The target is a peptidylprolyl isomerase.

Target sequence: MKILAPLLAAAVSFSHLASATGLEIDYLTPAIECSRKTKKGDNIEVHYRGTLQETGKEFDSSYSRGNPLPFQLGAGRVIKGWDEGLVDMCIGEKRRLTIPPDMGYGERAVGPIPGNSVLVFETELMGIKGVKKDEL

Starting nanobody, numbered sequentially along the chain: EVQLVESGGGLVQPGGSLTLSCAASGFSVSDYSMAWYRQAPGKKRELVAGIFRGDVTEYDDSVKGRFTISRDNAKNSVYLQMNSLRAEDTAVYYCARLDLIKVGDDNFVWGQGTLVTVSS

Modelled complex:
């Protein structure tokens, strides 16, 4: 009693094709209503875990460091998939970003990450500078 | 201040071995992906070996089976064990801390480099 996997497999096949050609965003938290969502120009703090889609190998995580990554959203200071995938986000929201190479590192290898890698990031918005959590 | 200081370079005969060390300050090596790069005269800086958080390693094909990257969290250091050295391994070797999310000038922190010369 638990084998509707065939329908999910067909949807996964379609999602895989879409993932190969564009940014895919999976919303990991239930719909959150908040009065303040991220927009380009915000200084935000994000917890994340990054893995390579092909191998499942984790290459980076902020959780073990205990400090979320601060950056200015939409300013080209981080990979394009992050700048596009973390807009319109409530504090406490989690998203999984599946980032094709052209929105990540492209054809060039970066350190131990091979060229043409699809990157998977689980992200959690921890804060927006100047905005307290109780203002959600 | 974040700093990386390489040591252990020198002159060695073909077939010999060297261990390079990279002492880090201002951060914990256990929290970052770290790498060794090298640059021979007139060539671009190229990846030699990398170690992810979680100790997954990757190697350039030219050094697989001969070089080993490791880290020692207690000494806050990263190492490159180089065995069976060849003349084409002659280069300045650089330690790097990788900030894989950021782009532009902020994505790597580099050491000053240590020279390895393999010559008969």

All structures and outcomes described here are computed predictions, and none comes from an experiment.

## Design 1: position 101

Q: What happens when the binder's CDR3 loop takes the substitution Ile101 to Val?

A: Computed binding goes up, and this design becomes the running best. Ile101 sits in a hydrophobic pocket of target Tyr48, Leu69, Val78, Trp82 and Phe121. Valine, one carbon smaller, touches all but Leu69 and keeps the backbone hydrogen bond to target Ile79. It also takes over a backbone bond to target Tyr105 from binder Leu100, so the smaller side chain may let the loop settle differently.

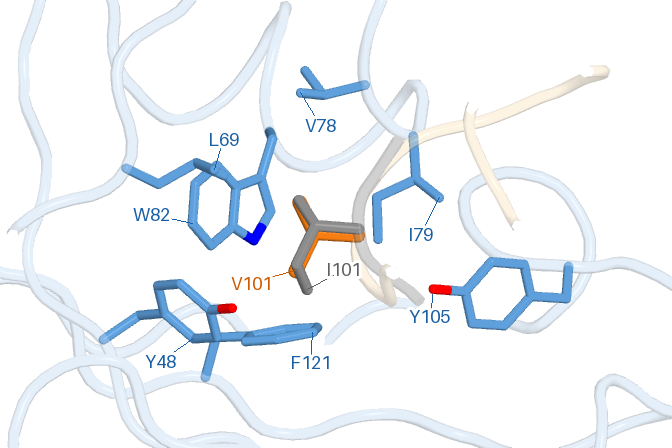
Ile101 to Val, with the old side chain gray, the new one orange, and target residues including Tyr48, Trp82 and Phe121 blue. These views use one predicted model apiece and draw its polar contacts as dashes; the discussion ignores those that don't recur across predictions.

## Design 2: positions 52 and 100

Q: How does the binder fare with Phe52 to Asp in CDR2 and Leu100 to Trp in CDR3?

A: It is inferior by the score, and neither substitution is kept. In the running best, Phe52 rests against target Phe59 and Pro112, and Leu100 against target Phe59, Asp60, Tyr105 and Ile113. The variant cannot be placed reliably on the target. Either charge or extra bulk could disturb this largely nonpolar patch, but their effects cannot be separated.

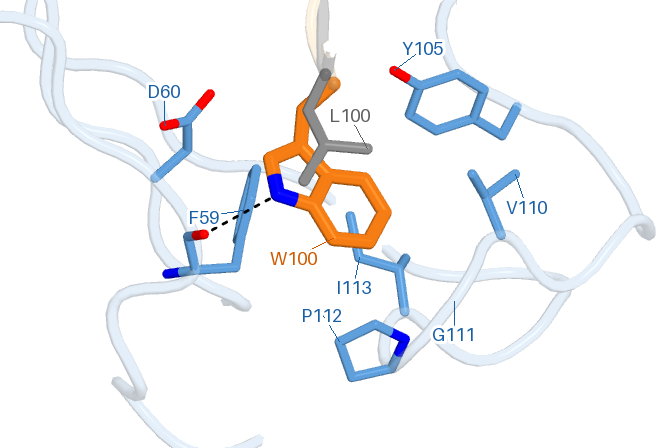
Leu100 to Trp, shown with target residues including Phe59, Tyr105 and Ile113.

## Design 3: position 52

Q: What does Phe52 to Tyr, which adds a hydroxyl in CDR2, do for the binder?

A: Computed binding goes up sharply, and Tyr52 joins the running best. The ring stays on target Pro112 and trades Phe59 for Gly111. Binder Arg53 now touches target Phe59, binder Leu100 reaches Pro112, and binder Tyr32 hydrogen-bonds to target Arg65, while other hydrogen bonds disappear. This mixed exchange does not clearly explain so large a gain.

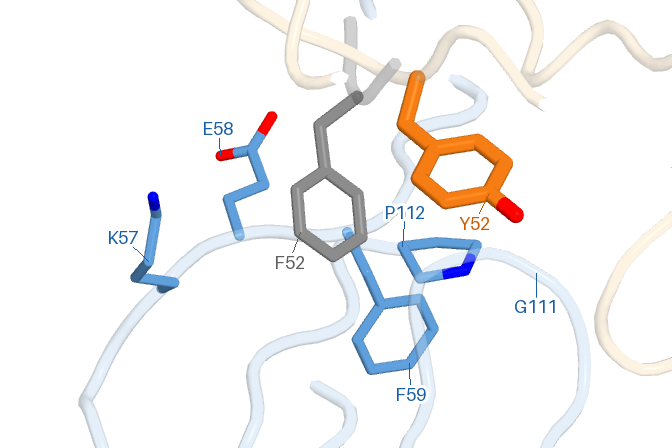
Phe52 to Tyr, with target residues including Phe59, Gly111 and Pro112.

## Design 4: positions 31 and 58

Q: The binder takes Asp31 to Thr in CDR1 and Glu58 to Asn in CDR2. What follows?

A: The pair is superior by the score and is carried forward. Thr31 keeps aspartate's contact with target Arg65, adds a backbone hydrogen bond to it, and touches Ser64. Binder Glu58 only grazes target Gly111, whereas Asn58 hydrogen-bonds to that residue's backbone and lies against Pro112 and Pro114. An amide can donate a hydrogen bond that a carboxylate cannot, which may help, though this design isolates neither substitution.

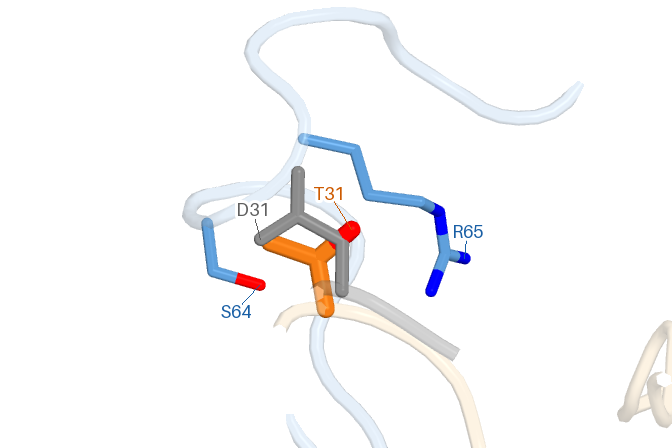
Asp31 to Thr, beside target Ser64 and Arg65.

## Design 5: position 53

Q: What is the effect of Arg53 to Phe in the binder's CDR2?

A: Computed binding goes down, so Arg53 stays. Arginine forms a salt bridge with target Glu58, while the uncharged ring hardly meets that residue. Contacts also shift around binder Tyr52 and CDR3, but the missing charge pair is the simplest likely cause.

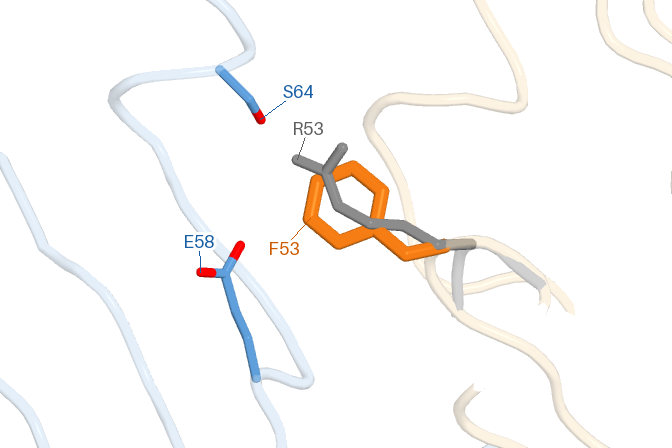
Arg53 to Phe, with target Glu58 and Ser64.

## Design 6: position 53

Q: And if the binder's substitution is Arg53 to Lys?

A: Computed binding is essentially unchanged, and the running best retains arginine. Lysine also forms the salt bridge with target Glu58. Taken with the phenylalanine result, this suggests that positive charge matters more here than the shape of the group carrying it.

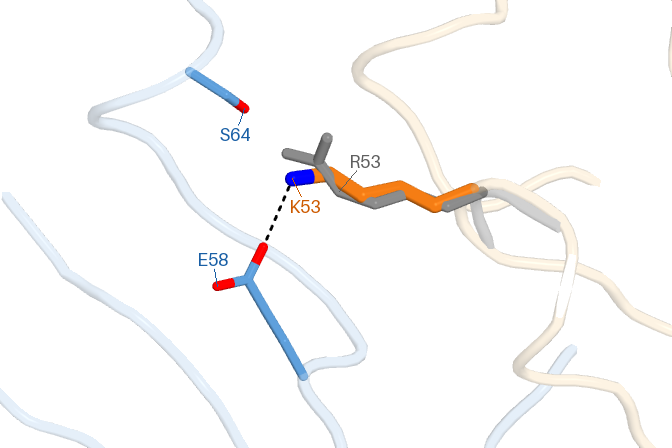
Arg53 to Lys, with target Glu58 and Ser64.

## Design 7: position 58

Q: How does Asn58 to Ser in the binder's CDR2 compare with the running best?

A: By the score it is inferior, and Asn58 remains. Asparagine bonds to the backbone of target Gly111 and leans on Pro112 and Pro114, but serine makes no lasting contact. Binder Ser33 also loses its hold on target Phe59 and Pro112. Serine can donate a hydrogen bond, yet is probably too short to do so here.

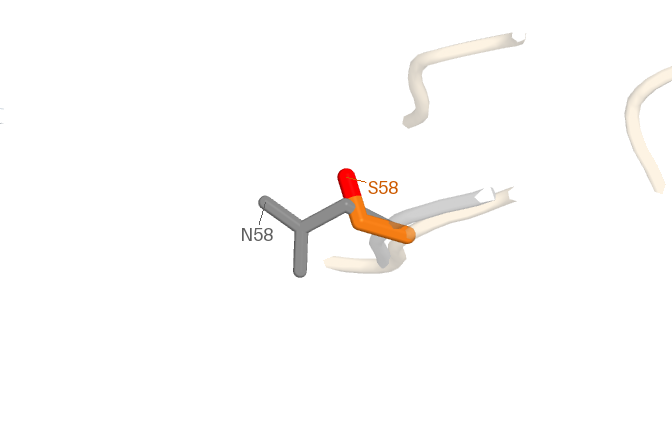
Asn58 to Ser, with the old binder overlaid on the new pose.

## Design 8: positions 101 and 107

Q: What comes of combining Val101 to Phe and Asn107 to Trp in the binder's CDR3?

A: Computed binding goes down steeply, and both are discarded. Val101 occupies the pocket of target Tyr48, Trp82 and Phe121, with backbone bonds to Ile79 and Tyr105. Phe101 loses all of these and lies against target Phe71 and Arg77. Trp107 covers target Val78, Ile79 and Tyr105, where asparagine only brushes Tyr105. Leaving the pocket plausibly drives the loss, but either large ring could be responsible for the displacement.

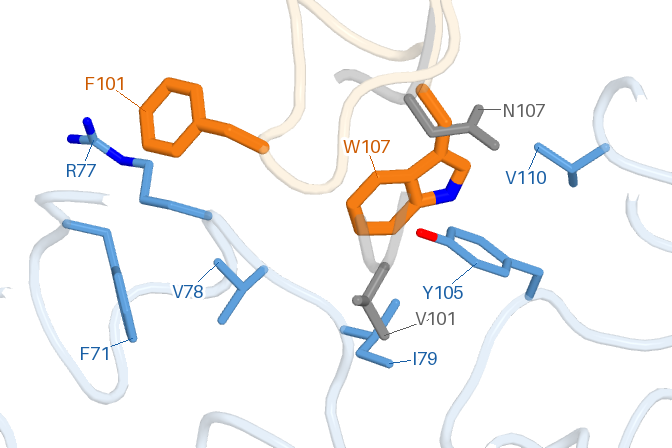
Val101 to Phe and Asn107 to Trp, with the old binder overlaid on the new pose and target residues including Phe71, Arg77 and Tyr105.

## Design 9: position 31

Q: Where does Thr31 to Tyr in CDR1 leave the binder?

A: It is far inferior by the score, so Thr31 is retained. Tyrosine still touches target Ser64 and Arg65 but lacks the backbone hydrogen bond to Arg65. Binder Leu100 also loses its backbone bond to target Tyr48. A bulky ring against this helix may shift the binder, although these modest changes do not account for the size of the drop.

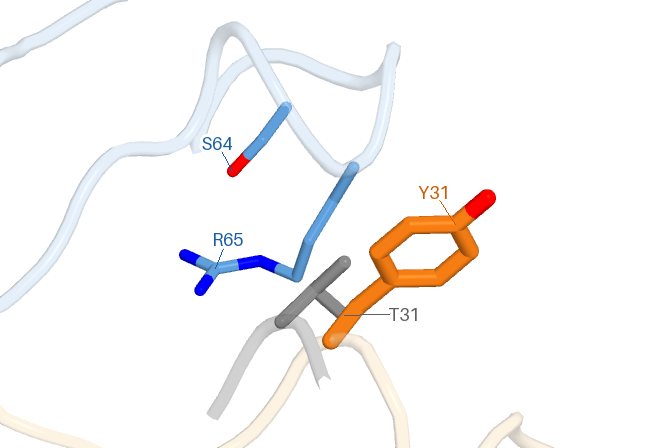
Thr31 to Tyr, beside target Ser64 and Arg65.

## Design 10: position 98

Q: How does the binder respond to Leu98 to His in CDR3?

A: Computed binding goes down, leaving the running best as it is. Both side chains contact target Val110, while binder Leu100 and Val101 exchange some partners. The contacts give no clear cause, but polar histidine may suit the nonpolar valine less well than leucine does.

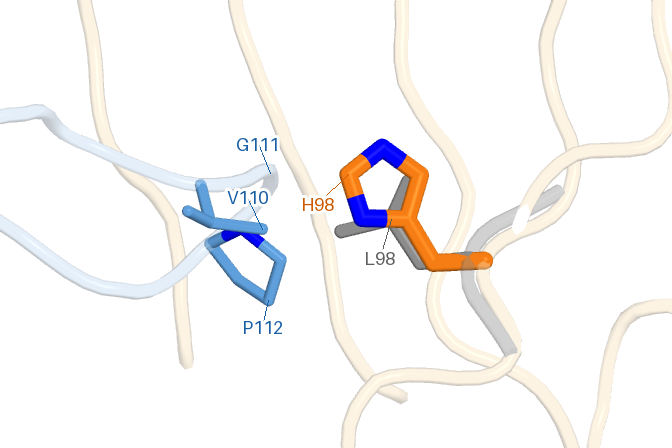
Leu98 to His, with target Val110, Gly111 and Pro112.

## Design 11: positions 102 and 107

Q: What comes of combining Lys102 to Phe and Asn107 to Leu in the binder's CDR3?

A: This design is superior by the score and becomes the running best. Lys102 offers only a backbone hydrogen bond to target Tyr105. Phe102 preserves it and nestles against target Leu69, Phe71, Arg77 and Val78. Leu107 turns asparagine's glancing contact into packing with target Tyr105 and Val110, and binder Asp106 gains a salt bridge to target Arg77. Covering more nonpolar surface probably helps, with the credit belonging to the pair.

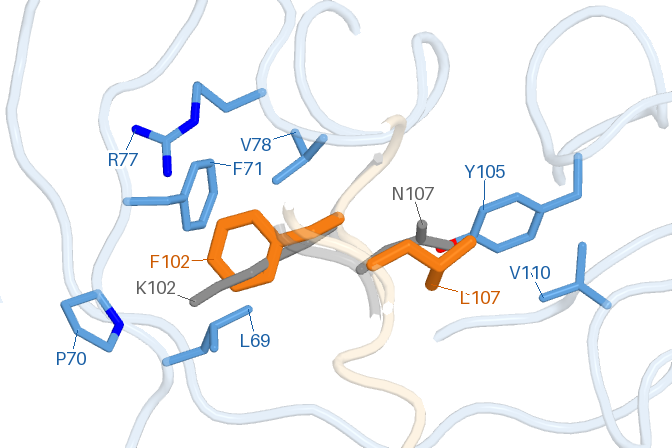
Lys102 to Phe and Asn107 to Leu, with target residues including Leu69, Phe71, Tyr105 and Val110.

## Design 12: positions 51 and 101

Q: The binder takes Ile51 to Val in CDR2 and Val101 to Tyr in CDR3. What is the result?

A: Computed binding goes down, and neither is adopted. Either residue at 51 only skims target Pro112. Tyr101 stays in the pocket with its backbone bonds intact, but swaps packing against target Val78 and Ile79 for Tyr48 and Phe59. Binder Leu100 loses its backbone bond to Tyr48. The ring may crowd the pocket, though an effect of Val51 cannot be excluded.

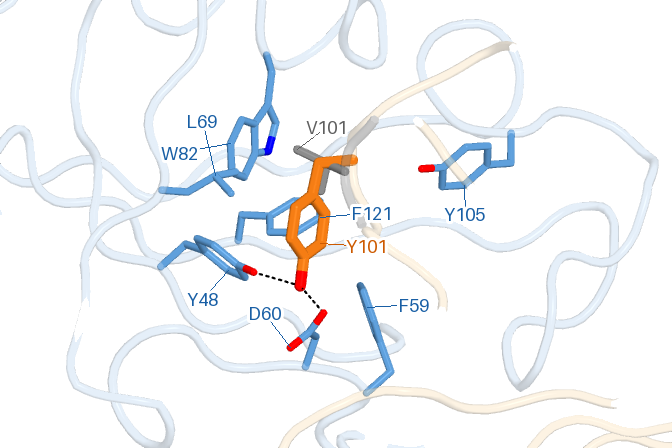
Val101 to Tyr, with target residues including Tyr48, Phe59, Trp82 and Phe121.

## Design 13: position 98

Q: What does Leu98 to Gln do in the binder's CDR3?

A: The variant is inferior by the score, so leucine stays. Leu98 sits against target Val110 and Gly111, which glutamine scarcely touches, and binder Ser33 loses its contacts with target Phe59 and Pro112. Since histidine also falls short, this position appears to prefer a nonpolar side chain.

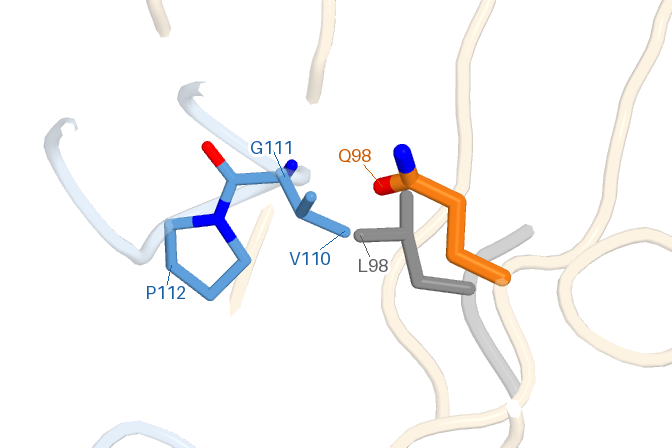
Leu98 to Gln, with target Val110, Gly111 and Pro112.

## Design 14: position 52

Q: With the other retained substitutions in place, what happens on changing the binder's Tyr52 to Phe?

A: Computed binding goes down, and Tyr52 is kept. In the running best, tyrosine hydrogen-bonds to target Glu58 and packs with Glu58, Phe59, Asp60 and Pro112. Phenylalanine gives up Glu58 and Asp60 for target Leu52, Lys57 and Ile113. The hydroxyl may help position the ring, but the Glu58 bond is unlikely to be the whole reason, because design 3 favors tyrosine without it.

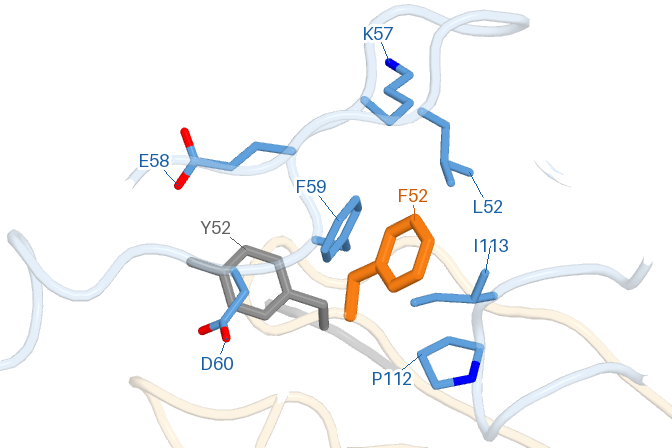
Tyr52 to Phe, with target residues including Glu58, Phe59, Asp60 and Pro112.

## Design 15: position 58

Q: How does the binder fare with Asn58 to Leu in CDR2?

A: It is far inferior by the score, and the running best stands. Leucine only grazes target Gly111, losing asparagine's hydrogen bond there and its contacts with Pro112 and Pro114. Binder Tyr52 also lets go of target Glu58. Because leucine is similar in size to asparagine, the loss points to the amide's hydrogen bonding.

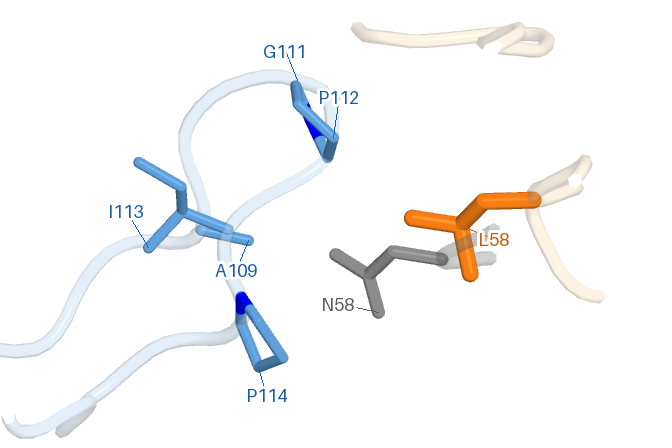
Asn58 to Leu, with target residues including Gly111, Pro112 and Pro114.

## The overall best

Design 11 is the overall best, far superior to the start by the score, and its interface is predicted with confidence. It carries Asp31 to Thr, Phe52 to Tyr, Glu58 to Asn, Ile101 to Val, Lys102 to Phe and Asn107 to Leu.

Final sequence: EVQLVESGGGLVQPGGSLTLSCAASGFSVSTYSMAWYRQAPGKKRELVAGIYRGDVTNYDDSVKGRFTISRDNAKNSVYLQMNSLRAEDTAVYYCARLDLVFVGDDLFVWGQGTLVTVSS

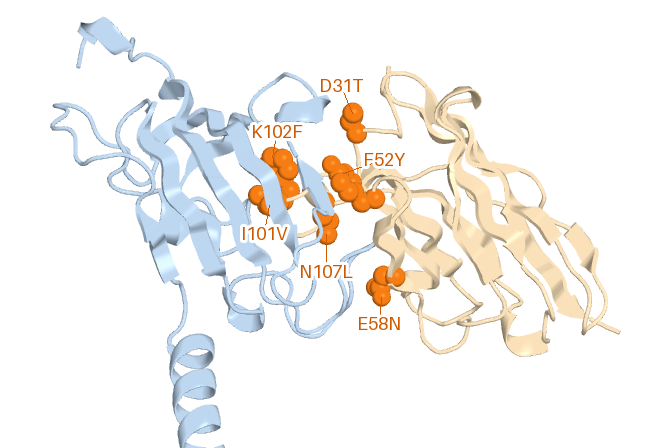
The whole final complex, with the target pale blue, the binder pale orange, and side chains that differ from the start as orange spheres.

## What this target wants

The predictions favor a hydrophobic CDR3, with a compact valine at binder position 101 in the pocket of target Trp82 and Phe121, and backbone hydrogen bonds to target Arg77, Ile79 and Tyr105. Binder Leu98, Leu100 and Val103 cover the surrounding surface, along with Phe102 and Leu107, which are favored as a pair.

Outside CDR3, the predictions favor specific polar groups on the binder: tyrosine at 52, a positive charge at 53 facing target Glu58, and asparagine at 58 to reach the backbone of target Gly111. A small residue such as threonine suits binder position 31, beside target Arg65.

For computed binding, the binder changes to avoid are polar residues at 98, a bulky ring at 31, loss of the hydroxyl at 52 or the charge at 53, and serine or leucine at 58. Aromatic rings at 101, and Asp52 with Trp100, also look unfavorable, though that evidence comes only from paired substitutions.